The site on this bacterial DNA-binding protein poses a mixed chemical problem: its largely helical surface sets leucines and a tryptophan among acidic and basic side chains. An antibody has to cover the hydrophobic groups without stranding the charges beside them.

Target sequence: MANYSTKEFLRKIGVSESTLRRWLSENRIPQLNNVKRDWKGWRIWQDEHVEAVLEYKNRKWLSFKKKGEK

Starting antibody Fv: VH: QVQLVQSGAEVRKPGASVTVSCKTSGYDIDDYLVVWVRQAPGQGLEWMGVIAFDVGIKYFAQKFKGRVTLTRDTSTSTVFMELSSLRSDDTAIYYCARGLLIDGSSLIRATIDFWGQGTLVTVSS VL: DIVMTQSPLSLPVTPGEAASISCRSSQSLVSKKFGDLLDWYLQKPGQSPQLLIYLVSVRKTGVPHRFSGSGSGTEFTLKISRVEAEDVGVYYCMQPRSPPTFGQGTKVEIK

Numbering runs sequentially along each chain, without a standard antibody scheme. All structures and binding outcomes here come from computation, and none is measured.

At the outset, the heavy chain meets the target from Leu54 to Lys66, while the light chain mainly covers Lys12 to Gly14 and Asp47 to Leu54. This design is the first reference. Each round is built on the current reference and compared with it.

Round 1 combines heavy-chain D31F, L101V and L107P, and is predicted to be very helpful. Phe31 keeps the backbone hydrogen bond to target Asn58 and extends its packing from Arg59 to Ser63. Val101 retains its own backbone bond to Asn58 and packs against that residue as well as Trp61. Position 107 has no persistent contact either way. Heavy-chain Asp30 also pairs with target Lys66, and Ile108 reaches Trp61. Broader packing may explain the gain, though no single substitution can be credited. All three enter the reference.

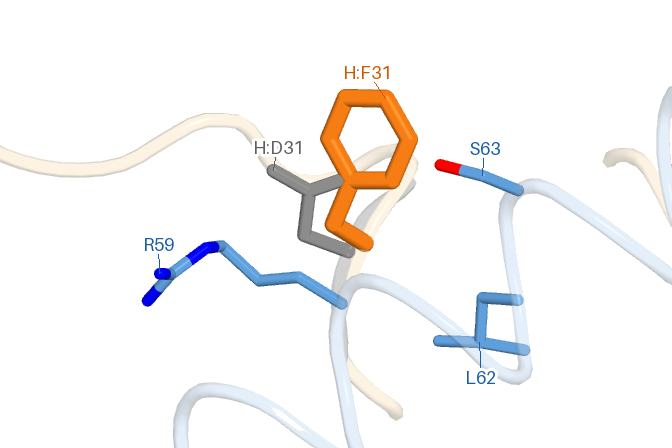
Heavy-chain D31F beside target Arg59, Leu62 and Ser63, with the old side chain gray, the new one orange and target residues blue. The close-ups each come from a single predicted structure, whose polar contacts are dashed; the text follows the consensus of the predictions, so the two can differ.

In round 2, light-chain F34V and K60F are expected to hurt. The Phe34 ring rests on target Ile13 and Gly14, which the shorter valine only grazes, and neighboring light-chain Lys33 loses its hold on Gly14. Phe60 still lies against target Glu51 but cannot replace lysine's salt bridge. The reference stands.

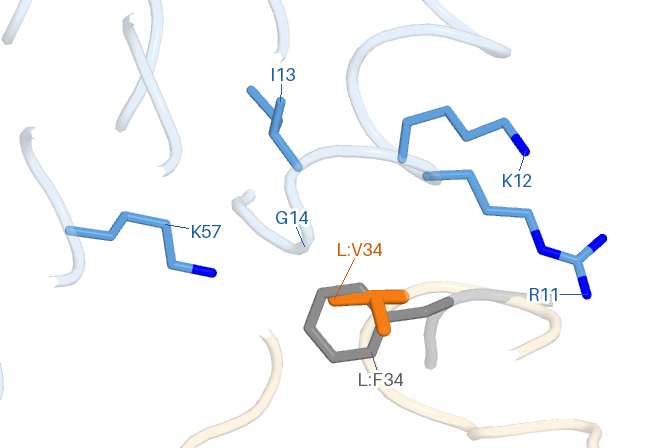
Light-chain F34V near target Lys12, Ile13 and Gly14.

Heavy-chain V55T with light-chain K32S and F34V, in round 3, is predicted to be very harmful. Val55 packs against target Lys65 and Lys66, whereas the similarly sized but polar threonine merely brushes Lys65. Val34 again falls short of packing on Ile13 and Gly14, and light-chain position 32 stays uninvolved. Weaker nonpolar contact from both chains is a plausible cause.

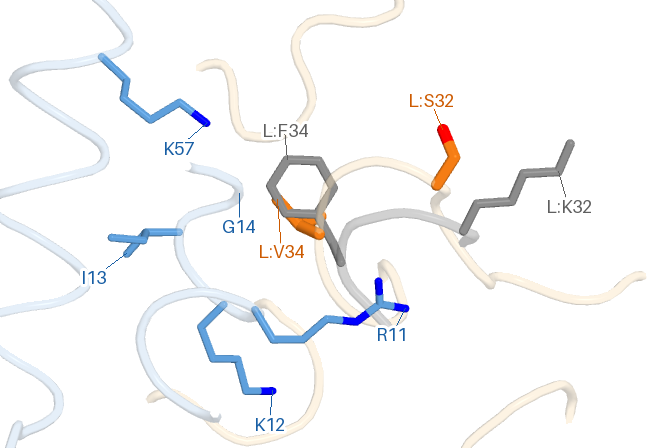
Light-chain F34V and K32S, shown with target Lys12, Ile13 and Gly14.

Round 4 brings heavy-chain F31N and G104A, which are expected to help. Asn31 preserves the backbone bond to target Asn58 and the packing on Arg59, although the Ser63 contact and the Asp30 salt bridge to target Lys66 disappear. Alanine's methyl group packs on Trp61, which glycine hardly reached. Better coverage of the indole may outweigh the losses. The pair joins the reference.

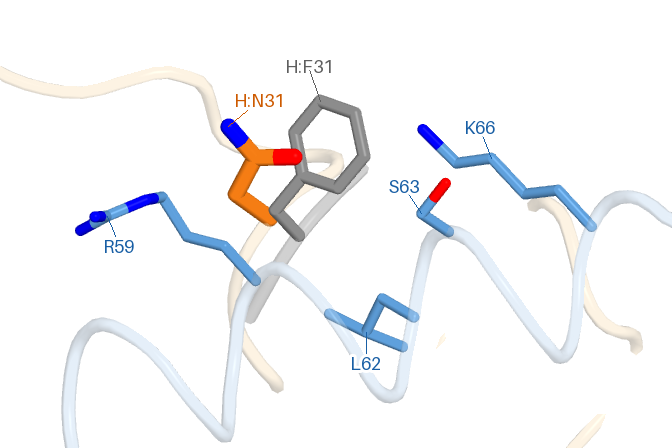
Heavy-chain F31N among target Arg59, Leu62, Ser63 and Lys66.

For round 5, heavy-chain N31D and V55T plus light-chain P99T are expected to hurt badly. The antibody adopts a different pose: Asp31 forms a salt bridge with target Arg59, and residue 55 leaves Leu62 and Lys65 for Val15. Light-chain position 99 has no lasting contact before or after. The new ion pair belongs to a rearranged interface, so it says little about the original one.

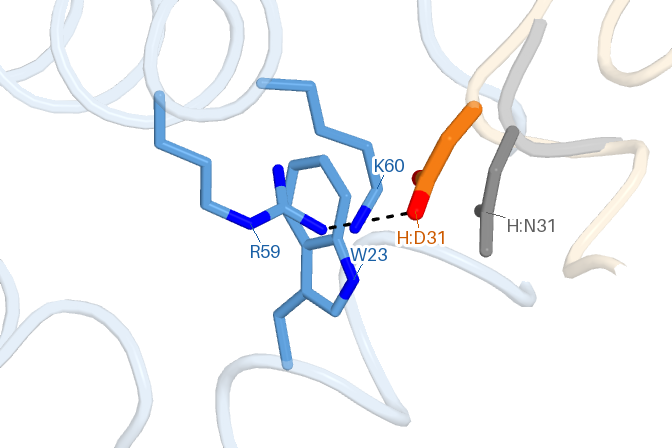
Heavy-chain N31D with target Trp23, Arg59 and Lys60, the old binder superposed on the new pose.

Round 6 tries heavy-chain V55Y and I108W with light-chain R59H, and the set is predicted to be strongly harmful. Tyr55 adds target Lys66 to its contacts, but Trp108 loses isoleucine's packing on Trp61. His59 hydrogen-bonds to target Asp47 where arginine made a salt bridge. Mostly neutral histidine is probably a poorer partner for that carboxylate.

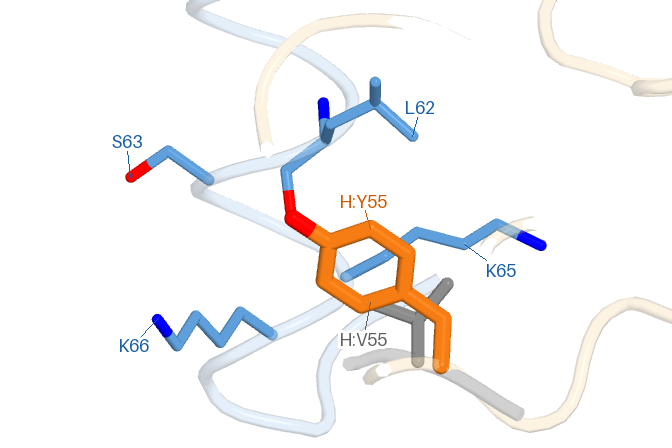
Heavy-chain V55Y against target Leu62, Lys65 and Lys66.

Heavy-chain N31D and light-chain K60F, paired in round 7, are expected to hurt severely. No reliable pose emerges, so new contacts cannot be read. The substitutions add a negative charge near target Arg59 and remove the lysine that paired with Glu51.

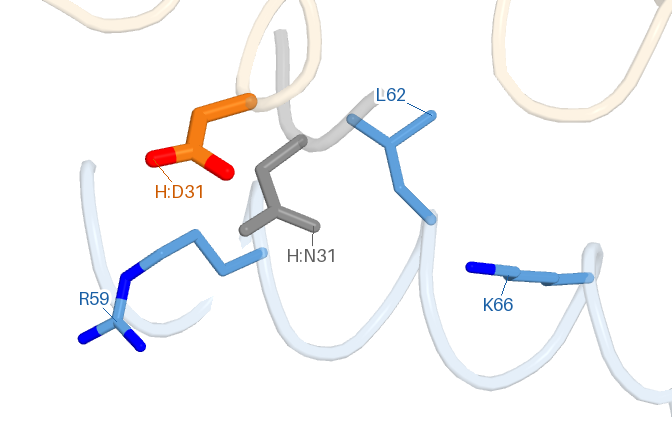
Heavy-chain N31D, shown with target Arg59, Leu62 and Lys66.

In round 8, heavy-chain N31D, V55T and I57E are predicted to be very harmful. Asp31 makes the same contacts as asparagine. Thr55, however, gives up packing on target Leu62 and Lys65, and Glu57 abandons Trp61 for a faint contact with Lys65. Polar groups seem to serve this hydrophobic patch poorly.

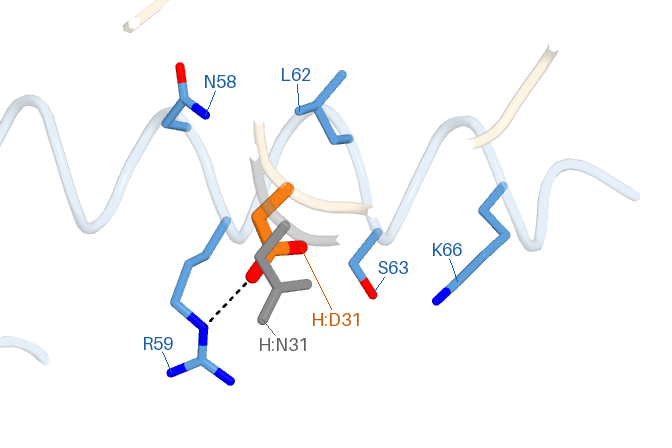
Heavy-chain N31D beside target Asn58, Arg59 and Leu62.

Round 9, heavy-chain V55W with light-chain R59M and K60R, is expected to hurt. Arg60 maintains the salt bridge to target Glu51, but uncharged Met59 holds Asp47 only by a backbone hydrogen bond. Trp55 extends to Lys66, while heavy-chain Ile57 slips off Trp61 and Asn31 loses its bond to Asn58. Either the missing charge or the added bulk could be responsible.

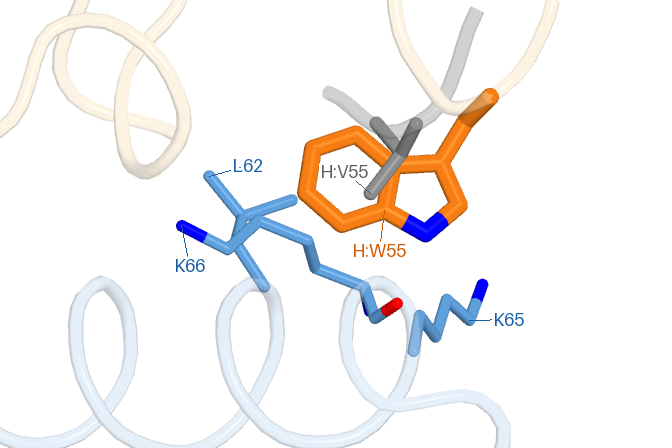
Heavy-chain V55W against target Leu62, Lys65 and Lys66.

The light-chain substitutions Y54W and R59F of round 10 are predicted to be highly harmful. Framework Trp54 keeps tyrosine's packing on target Leu54 and adds Glu51. Phe59 lies against Met1, losing both the salt bridge and the backbone bond to Asp47, and light-chain Thr61 loses its backbone bond to Glu51. Extra aromatic surface apparently cannot repay those polar interactions.

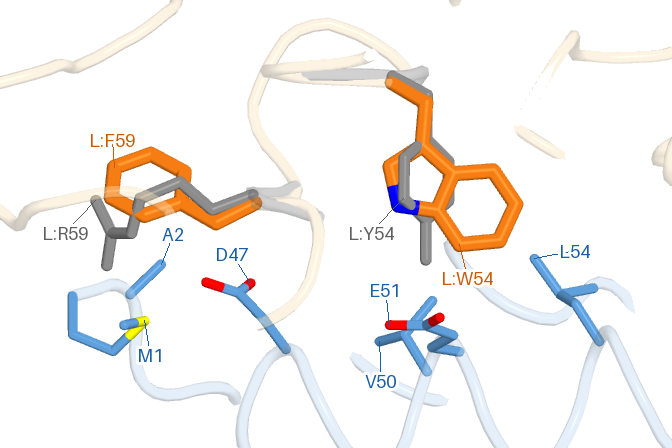
Light-chain R59F and Y54W with target Met1, Asp47, Glu51 and Leu54.

Round 11 joins heavy-chain Y32L and D54Q to light-chain T61N, a combination predicted to be helpful. Leu32 trades tyrosine's packing on target Asn58 for a glancing contact with Leu62, and Gln54 only skims the stretch from Leu62 to Glu69. Asn61 keeps the backbone bond to Glu51, with packing in place of threonine's other hydrogen bond. Heavy-chain Val55 gains Trp61, while Asn31 lets go of Asn58 and Arg59. These contacts do not clearly explain the gain. The variant becomes the reference.

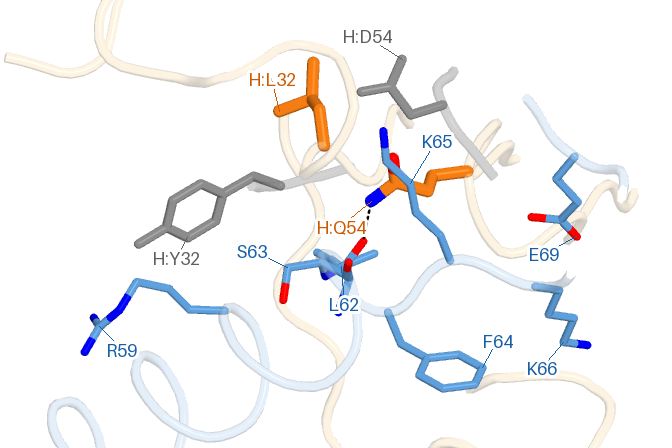
Heavy-chain D54Q and Y32L near target Leu62, Ser63, Lys65, Lys66 and Glu69.

With heavy-chain D30S and light-chain N61D, round 12 is expected to hurt considerably. Ser30 gains a hydrogen bond to target Lys66, but heavy-chain Ile57 leaves Trp61. Asp61 keeps the backbone bond to Glu51 without asparagine's packing, and it puts one carboxylate near another, suggesting repulsion.

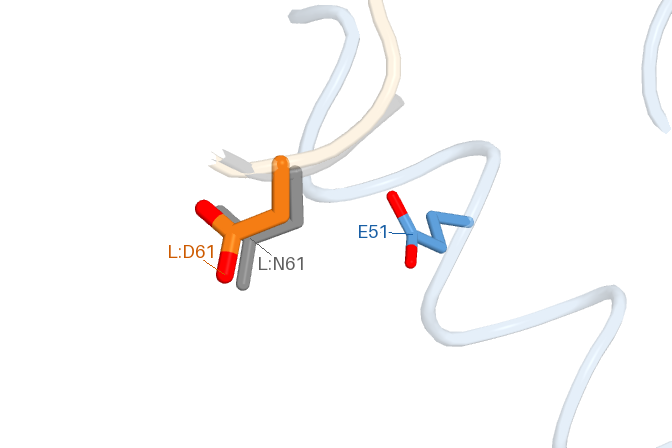
Light-chain N61D next to target Glu51.

Round 13 combines heavy-chain D28N with light-chain F34V and K60F, and is predicted to be very harmful. The complex cannot be placed with confidence. Asp28 had no regular contact, so suspicion falls on removing the ring over target Ile13 and the charge facing Glu51, as in round 2.

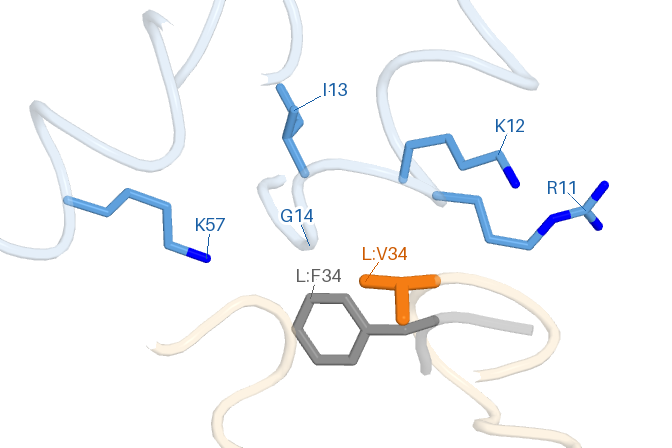
Light-chain F34V with target Lys12, Ile13 and Gly14, the variant superposed on the earlier design's pose.

Heavy-chain V55T and A104S, in round 14, are expected to hurt. Ser104 still packs on target Trp61, but Thr55 loses both Trp61 and Leu62 and only grazes Lys66. Heavy-chain Ile57 also comes off the indole. Even small hydroxyl-bearing replacements appear to loosen this cluster.

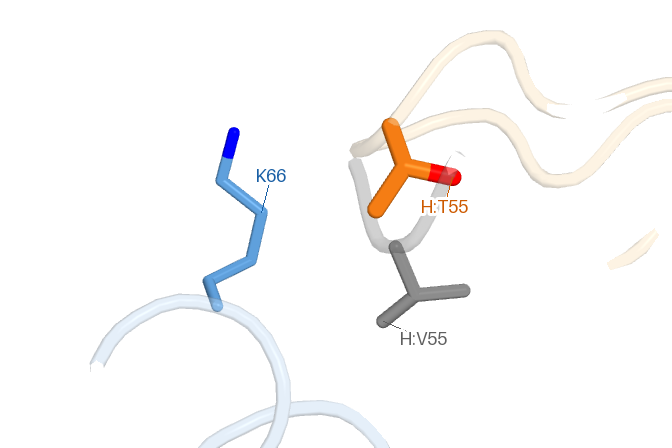
Heavy-chain V55T with target Lys66, the old binder superposed on the new pose.

In round 15, heavy-chain D30E, I57T and L100S are predicted to be severely harmful, and yield no trustworthy pose. In the reference, Asp30 has no stable contact, Ile57 covers target Trp61, and Leu100 spans Leu54, Glu55 and Asn58. Making both hydrophobic residues smaller and polar plausibly removes central support.

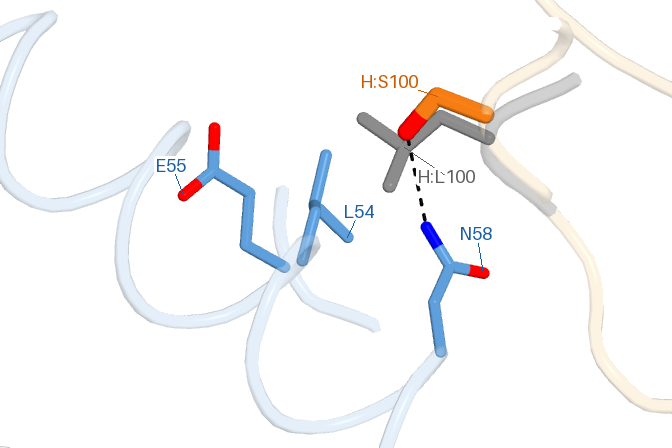
Heavy-chain L100S, shown with target Leu54, Glu55 and Asn58.

Round 16 introduces heavy-chain F53I and I57K with light-chain R59P, and is expected to hurt greatly. Ile53 loses a marginal contact with target Glu69. Lys57 fails to keep isoleucine's packing on Trp61, which heavy-chain Val55 also leaves. Pro59 rests against Asp47 but has neither a charge nor a backbone NH to offer it.

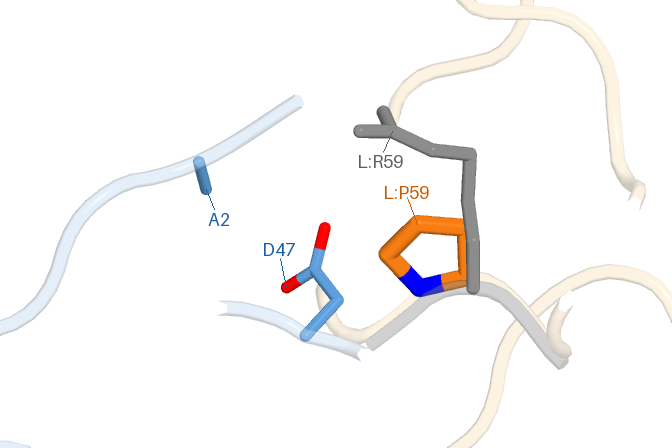
Light-chain R59P beside target Ala2 and Asp47.

The best design overall is the round 11 reference, which has a confidently modelled interface and is predicted to be a large improvement on the start. It carries heavy-chain D31N, Y32L, D54Q, L101V, G104A and L107P, and light-chain T61N.

Final antibody Fv: VH: QVQLVQSGAEVRKPGASVTVSCKTSGYDIDNLLVVWVRQAPGQGLEWMGVIAFQVGIKYFAQKFKGRVTLTRDTSTSTVFMELSSLRSDDTAIYYCARGLVIDASSPIRATIDFWGQGTLVTVSS VL: DIVMTQSPLSLPVTPGEAASISCRSSQSLVSKKFGDLLDWYLQKPGQSPQLLIYLVSVRKNGVPHRFSGSGSGTEFTLKISRVEAEDVGVYYCMQPRSPPTFGQGTKVEIK

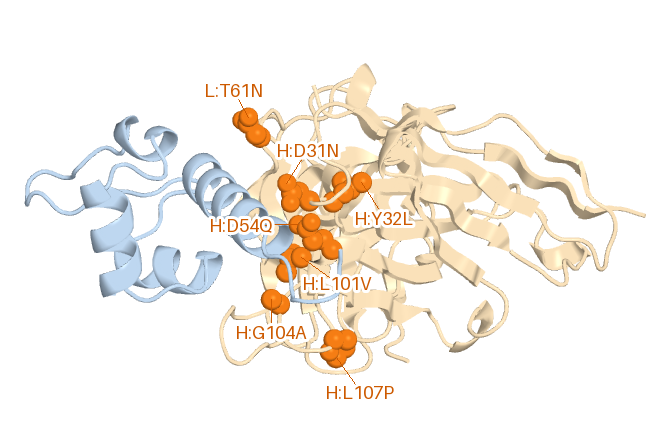
The final complex, with the target pale blue, the binder pale orange and side chains that differ from the start as orange spheres.

Since substitutions always came in groups, preferences at single positions remain inferences. The predictions favor compact nonpolar side chains around target Trp61, supplied by heavy-chain Val55, Ile57, Val101, Ala104 and Ile108. Beside them, heavy-chain Leu100 covers target Leu54, Val101 makes a backbone bond to Asn58, and Arg98 pairs with Glu55. On the light chain, they favor an aromatic residue at 34 over target Ile13 and Gly14, positive charges at 59 and 60 facing Asp47 and Glu51, and a neutral polar residue at 61.

The changes to avoid, by these predictions, are polar or bulky aromatic replacements in the cluster around target Trp61, shrinking light-chain Phe34 or heavy-chain Leu100, removing either light-chain salt bridge, and adding an acid near target Glu51.